# Designing a minibinder for a Streptomyces SUKH-4 immunity protein

This site on the Streptomyces SUKH-4 immunity protein posed a mixed chemical problem. Greasy leucine, phenylalanine and tryptophan side chains lay among acidic groups and polar loop backbone. A binder had to cover the greasy patches while compensating polar groups for any water it displaced.

Target sequence: MASAPLRAPHAYPTTERMIMSNESIDEESPQFSMTQLHFRESVEDPRVPKYFDVPDEAIGSVYQALDFLEPVTIGAHGEFVKFGSTGLFGSILWDPRTGHVVQSGKSLEHVVLVNTNLERFSLCVRGLIERYPFDADEGGDSWDAAAQDVEDFLRHTDPEAYATEGNLWYELKWDIINGDFS

Starting 94-residue minibinder: MITAEKFREILEENGIEVSDEEVEKTYEFLSLVFGEEFTEEGSRKFVARPTAETRRKIEAQLLRVAEEKGELIGEAYSNLTFGLMRKIARKRAE

Here is the predicted structure of the unmutated complex.
């Protein structure tokens, strides 16, 4: 059975224009929120916090927090703390040696930088949510402009993270341009 | 349903450079996603701009592939399919 909880971006209620109706307040925009995650079983490593404050989710499948923190070994890269998922098959993890947020695939063989720390990861998620739905009702050129704004924000917030081709932030530009969030 | 050769032609007409493996695997996978709707017209629409419904269909089929053939195979198809979609997006942005 596929293990990743799938929350497709397009399963969110569409963020409608602020067209007021008596039955429908513009409440369907995703909201930035943090959640506190704990391990199922205590971890005996003084460099590993007992709990993590992480974003709850980001726009469906872009990122979703797990229910519990998971210690994970990634091949020769060592030990990590998995706290979230990205897409259907990706993992979002924390590196106790550096404080970096990284991602890996289902095989847990690669490590790709996502953010230089948890705080910057949370800021990137927040900024993404604040920009959703990326002019979903406008199409075309509006998606291009929204993608450029997100890129500029990510570069400013964590330039080292954005420079990493293939991670979720770098590839997000193209997903927005493709209308994946419309 | 179009052939793999026609699908490659549509991609190349739109300036999308693809390897033999990319075409073979994306064609195989998209055939599962669209079935009889994988026509020349459907392919041109996909290359012009995929829709939100297209993404939902792709994700549903990726989950089925992962269940039937394993998550590593599902991930491989995911990487190839979304990689192609991102190539298309980059070409449109030029």

All structures and outcomes here were predicted by computation, with no affinity measurements behind them. Each mutant was compared with the template, the best design up to that point. Substituted residues always belong to the binder.

## 1. Gly74 and Arg90

Helix 5 received phenylalanine in place of both Gly74, which grazed target Phe89, and Arg90, which lay against target Trp174. Predicted affinity decreased sharply. No reliable binding arrangement emerged, and neither ring could be blamed individually.

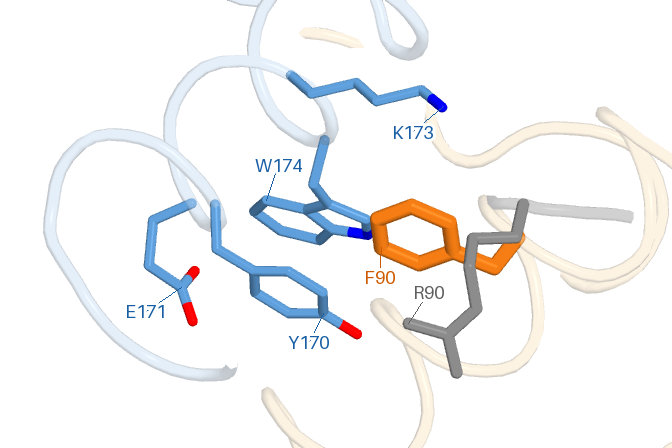
Phenylalanine (orange) in place of Arg90 (gray), with target residues including Glu171 and Trp174 in blue. Throughout, dashed lines are the polar contacts of just the one model drawn; the discussion ignores those that don't recur across predictions.

## 2. Arg90 and Arg92

This mutant had isoleucine in place of Arg90, beside target Trp174, and asparagine in place of Arg92, which hydrogen-bonded to target Asn178. It ranked lower. Ile90 still met the tryptophan, but Asn92 found no steady partner. The binder shifted, its Pro50 and Met85 losing target Asn178 and its Glu71 losing target Phe89. Asparagine may have been too short, though it was not tested alone.

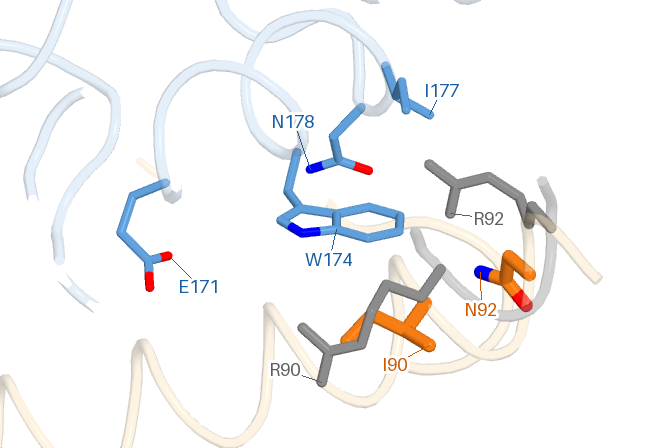
Isoleucine in place of Arg90 and asparagine in place of Arg92, with target Trp174 and Asn178.

## 3. Ala52 and Glu59

Helix 4 took tyrosine in place of Ala52, which touched target Ser182, and leucine in place of Glu59, which skimmed target Ser61 and Leu88. The predicted effect was strongly negative. Crowding by tyrosine was one possibility, but the complex was too uncertain to tell.

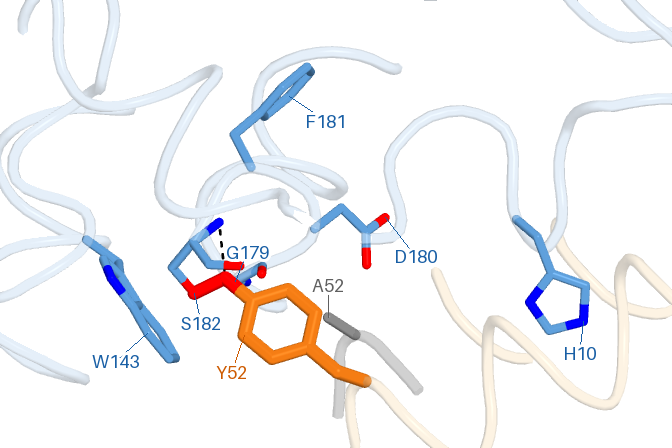
Tyrosine in place of Ala52, with target Gly179, Asp180 and Ser182.

## 4. Arg86

Threonine went in place of Arg86, a helix 5 residue that rested on target Glu171 and Trp174 and formed a salt bridge with Asp175. Predicted affinity decreased. Thr86 kept the tryptophan contact and hydrogen-bonded to Glu171, but the binder moved, losing the salt bridge and its Met85 backbone bond to target Asn178. This acidic patch probably suited a long, positive side chain better.

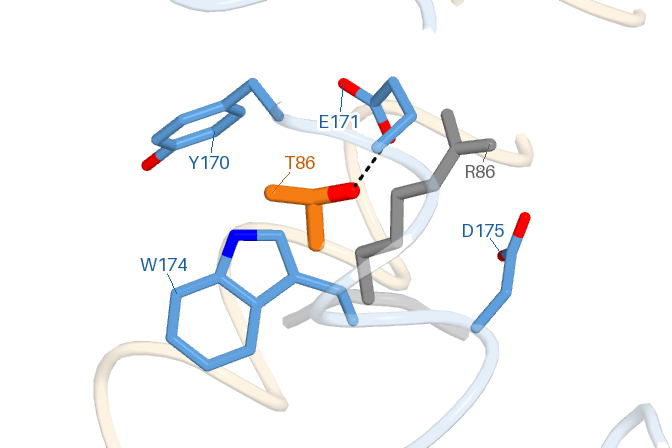
Threonine in place of Arg86, with target Glu171, Trp174 and Asp175.

## 5. Glu75

Glu75 in helix 5 nestled against target Phe89, Gly105 and Lys106, hydrogen-bonding to the lysine's backbone. With arginine in its place, the mutant ranked far lower. It had no dependable docking position, plausibly because a hydrogen-bond acceptor had become a bulkier, positive donor beside a lysine.

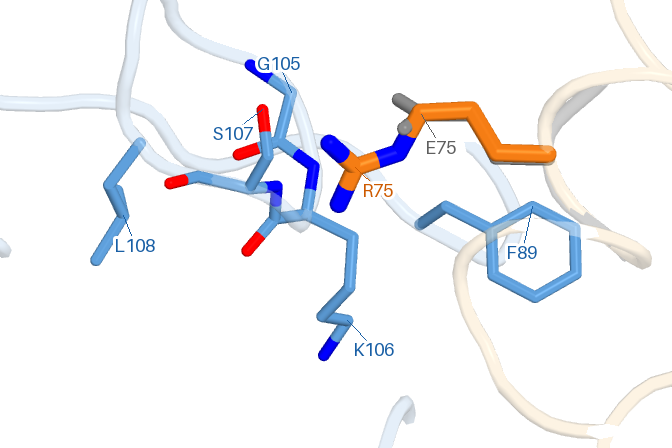
Arginine in place of Glu75, overlaid on the template's pose, with target Phe89, Gly105 and Lys106.

## 6. Glu71 and Arg86

Isoleucine in place of Glu71 and glutamate in place of Arg86 altered the helix 5 residues that formed salt bridges with target Lys106 and Asp175, respectively. A large decrease in predicted affinity followed. The new contacts were unresolved, but lost charge pairing and an acid facing other acids could both have contributed.

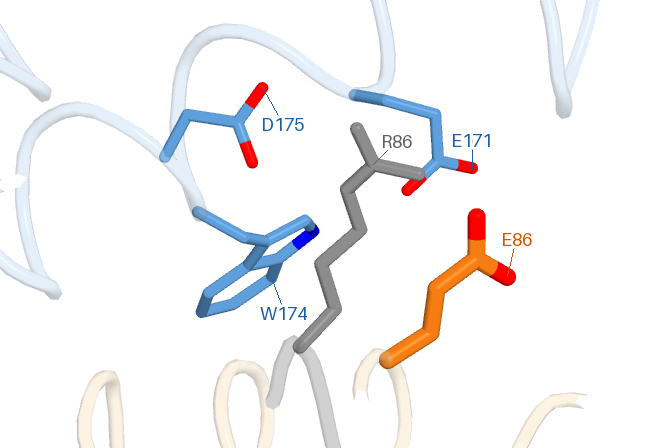
Glutamate in place of Arg86, overlaid on the template's pose, with target Glu171, Trp174 and Asp175.

## 7. Glu71

Here the only substitution was arginine in place of Glu71, which touched target Phe89 and paired with Lys106. The mutant ranked much lower and could not be placed with confidence. Reversing the charge likely turned attraction to the lysine into repulsion.

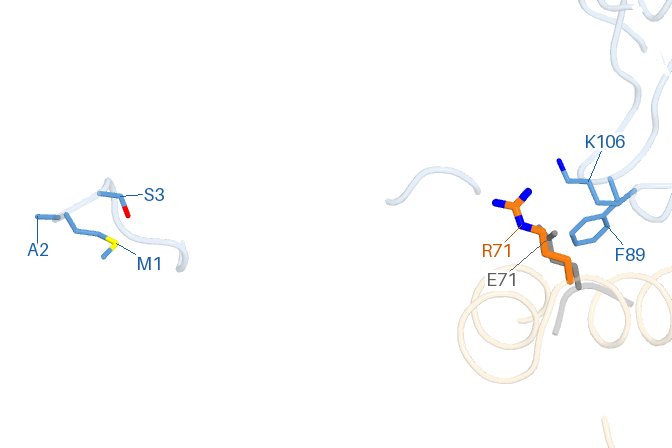
Arginine in place of Glu71, with target Phe89 and Lys106.

## 8. Ser78

Aspartate went in place of Ser78, where helix 5 met target Phe89. The predicted effect was negative. Asp78 still touched the ring, but the binder shifted, separating its Glu71 from target Phe89 and its Pro50 and Met85 from target Asn178. A short carboxylate may have sat poorly there without a hydrogen-bond partner in reach.

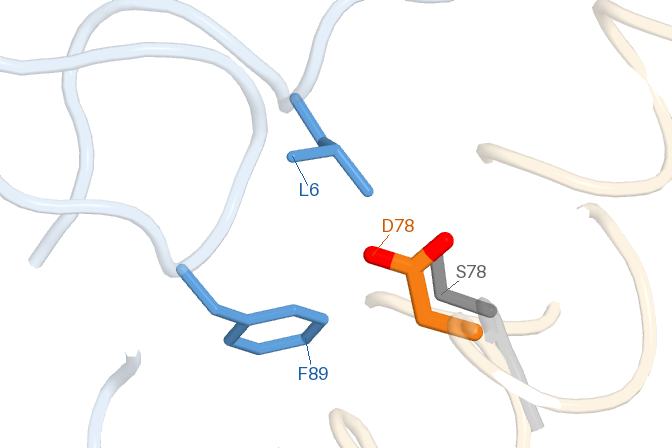
Aspartate in place of Ser78, with target Leu6 and Phe89.

## 9. Arg49 and Glu75

This mutant carried lysine in place of Arg49, a loop residue that leaned on target Trp143 and bonded to the Ile177 backbone. It also had leucine in place of Glu75, the partner of target Lys106's backbone. Predicted affinity decreased steeply, leaving no trustworthy complex. Leucine's side chain cannot hydrogen-bond and lysine lacks arginine's flat tip, so either change might have mattered.

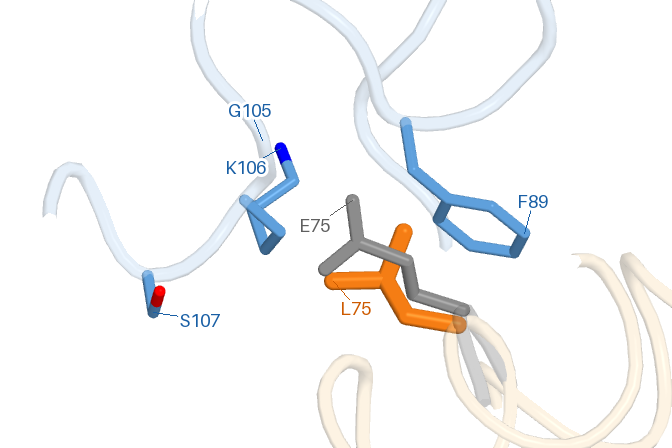
Leucine in place of Glu75, overlaid on the template's pose, with target Phe89 and Lys106.

## 10. Pro50

The same loop took alanine in place of Pro50, which rested against target Asn178. This mutant ranked higher and became the template. Ala50 made a backbone-to-backbone hydrogen bond with Asn178, while binder Met85 lost its own bond to that residue. Removing proline's ring frees an amide and loosens the chain, which may have helped this version of the loop fit.

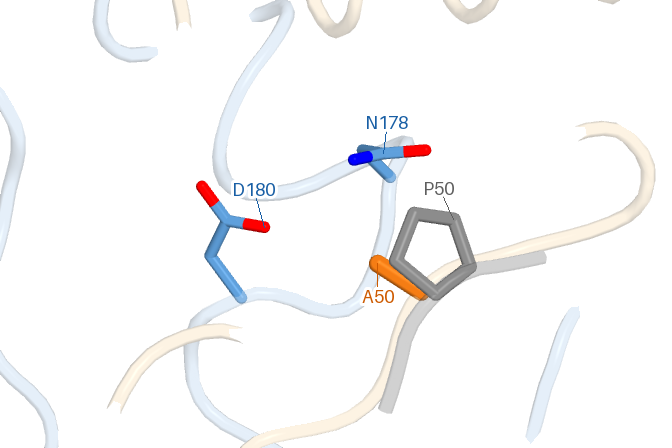
Alanine in place of Pro50, with target Asn178 and Asp180.

## 11. Met85

Lysine went in place of Met85 in helix 5, by now only brushing target Asn178 and Asp180. The predicted effect was large and negative, with no clear binding mode. Methionine's faint contacts did not explain the result.

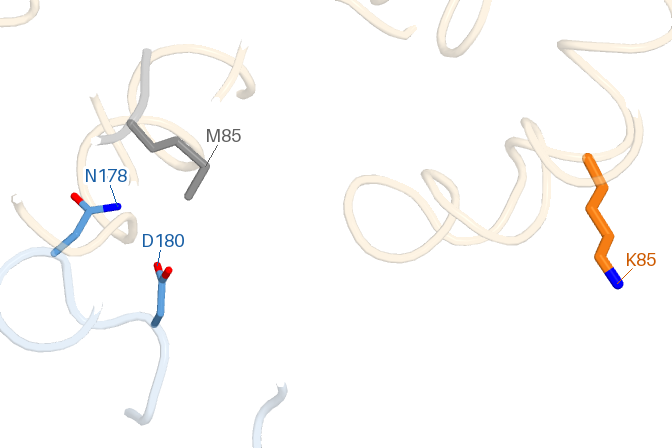
Lysine in place of Met85, overlaid on the template's pose, with target Asn178 and Asp180.

## 12. Thr51

Next came glycine in place of Thr51, a loop residue that scarcely reached target Gly179 and Ser182. Predicted affinity increased, and Gly51 joined Ala50 in the template. Its backbone hydrogen-bonded to that of target Asn178, and binder Met85 regained its bond there. Glycine's flexibility probably let the two backbones align more comfortably.

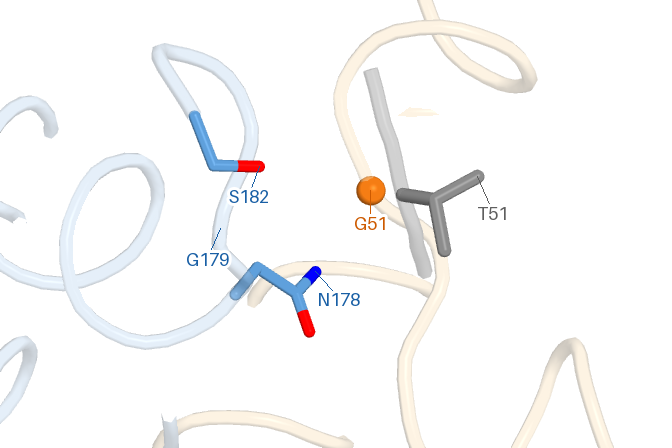
Glycine in place of Thr51, with target Asn178, Gly179 and Ser182.

## 13. Glu71 and Arg86

Glutamine stood in place of Glu71, which paired with target Lys106, and methionine in place of Arg86, then salt-bridged to target Glu171 and Asp175. The mutant ranked far lower, and its placement was uncertain. Both replacements were fairly long but neutral, suggesting that charge mattered at one or both positions.

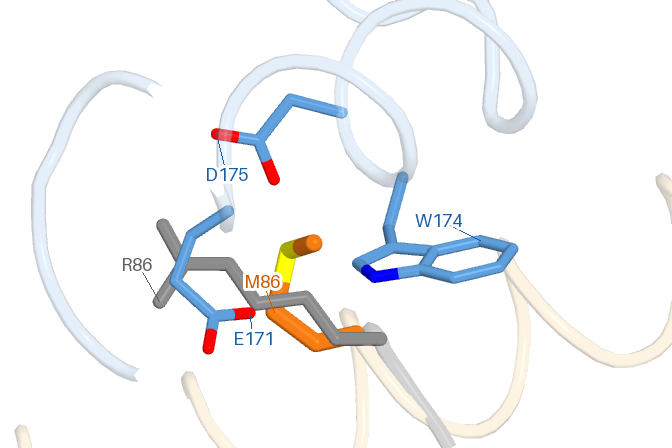
Methionine in place of Arg86, overlaid on the template's pose, with target Glu171, Trp174 and Asp175.

## 14. Ala52 and Glu59

Glutamine went in place of Ala52, which touched target Ser182 and now shared a backbone hydrogen bond with Gly179. Alongside came phenylalanine in place of Glu59, now bonded to target Ser61 and lying against Leu88. Predicted affinity decreased greatly. No convincing complex formed, perhaps because of added bulk or removal of the serine's partner.

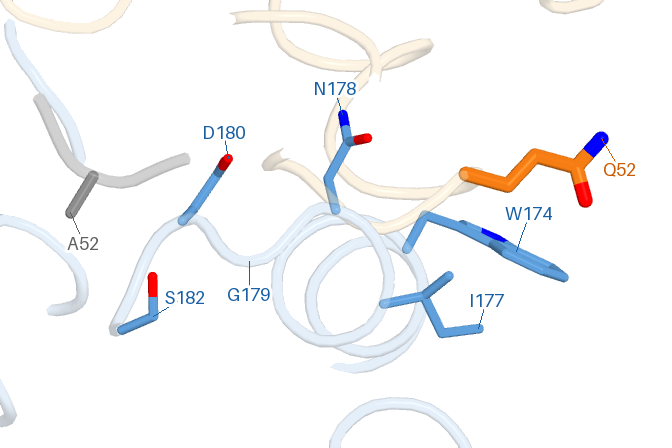
Glutamine in place of Ala52, overlaid on the template's pose, with target Gly179 and Ser182.

## 15. Ala50 and Ser78

This mutant put proline in place of Ala50, by then hardly touching target Asn178, and glutamate in place of Ser78, beside target Phe89. The predicted effect was positive, and both entered the template. Pro50 settled against Asn178, while Glu78 kept the ring contact and hydrogen-bonded to target Leu88's backbone. Binder Arg86 lost its bridge to target Glu171. One carbon longer than aspartate, glutamate apparently reached a partner the shorter acid had missed, though neither substitution could take sole credit.

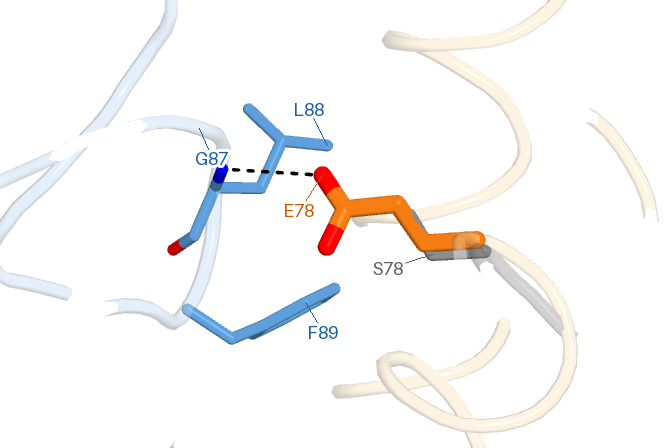
Glutamate in place of Ser78, with target Gly87, Leu88 and Phe89.

## 16. Ala66

Helix 4 received phenylalanine in place of Ala66, which sat against target Phe89. The mutant ranked far lower, with no reliable fit. A space suited to a methyl group probably could not hold a ring.

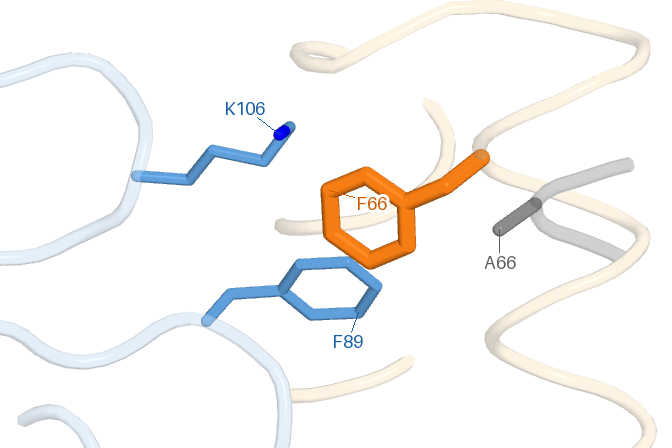
Phenylalanine in place of Ala66, with target Phe89 and Lys106.

## What the predictions favored

Mutant 15 was the best overall, ranking far higher than the start with a confidently modelled interface. With Pro50 restored, it differed only by glycine in place of Thr51 and glutamate in place of Ser78.

Final sequence: MITAEKFREILEENGIEVSDEEVEKTYEFLSLVFGEEFTEEGSRKFVARPGAETRRKIEAQLLRVAEEKGELIGEAYENLTFGLMRKIARKRAE

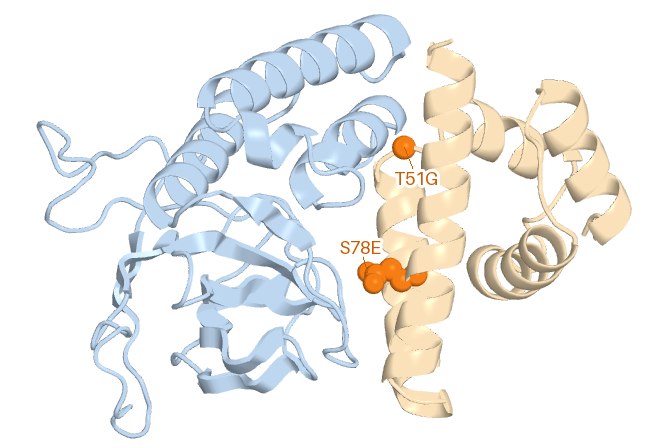
The final complex, with the target pale blue, the binder pale orange and the side chains that differ from the start as orange spheres.

Around target Leu88 and Phe89, the predictions favored aliphatic packing from binder Leu62, Leu63 and a small Ala66, bordered by glutamates with polar partners. Binder Glu71 paired with target Lys106, Glu59 bonded to target Ser61, and Glu75 and Glu78 reached loop backbone.

The acidic, tryptophan-bearing region was met by arginines. Binder Arg49 bridged to target Asp144, Arg55 to target Asp175 and Asp180, and Arg86 to target Asp175, while Arg90 covered target Trp174 and Arg92 bonded to target Asn178. Small binder residues, Gly51 and Ala52, paired backbones with target Asn178 and Gly179.

The predictions disfavored positive charge at binder positions 71, 75 and 85, a short acid at 78, threonine at 86 and a ring at 66. Bulk at 52 and hydrophobic replacements at 59, 74 and 90 also looked risky, though that evidence came only from paired substitutions.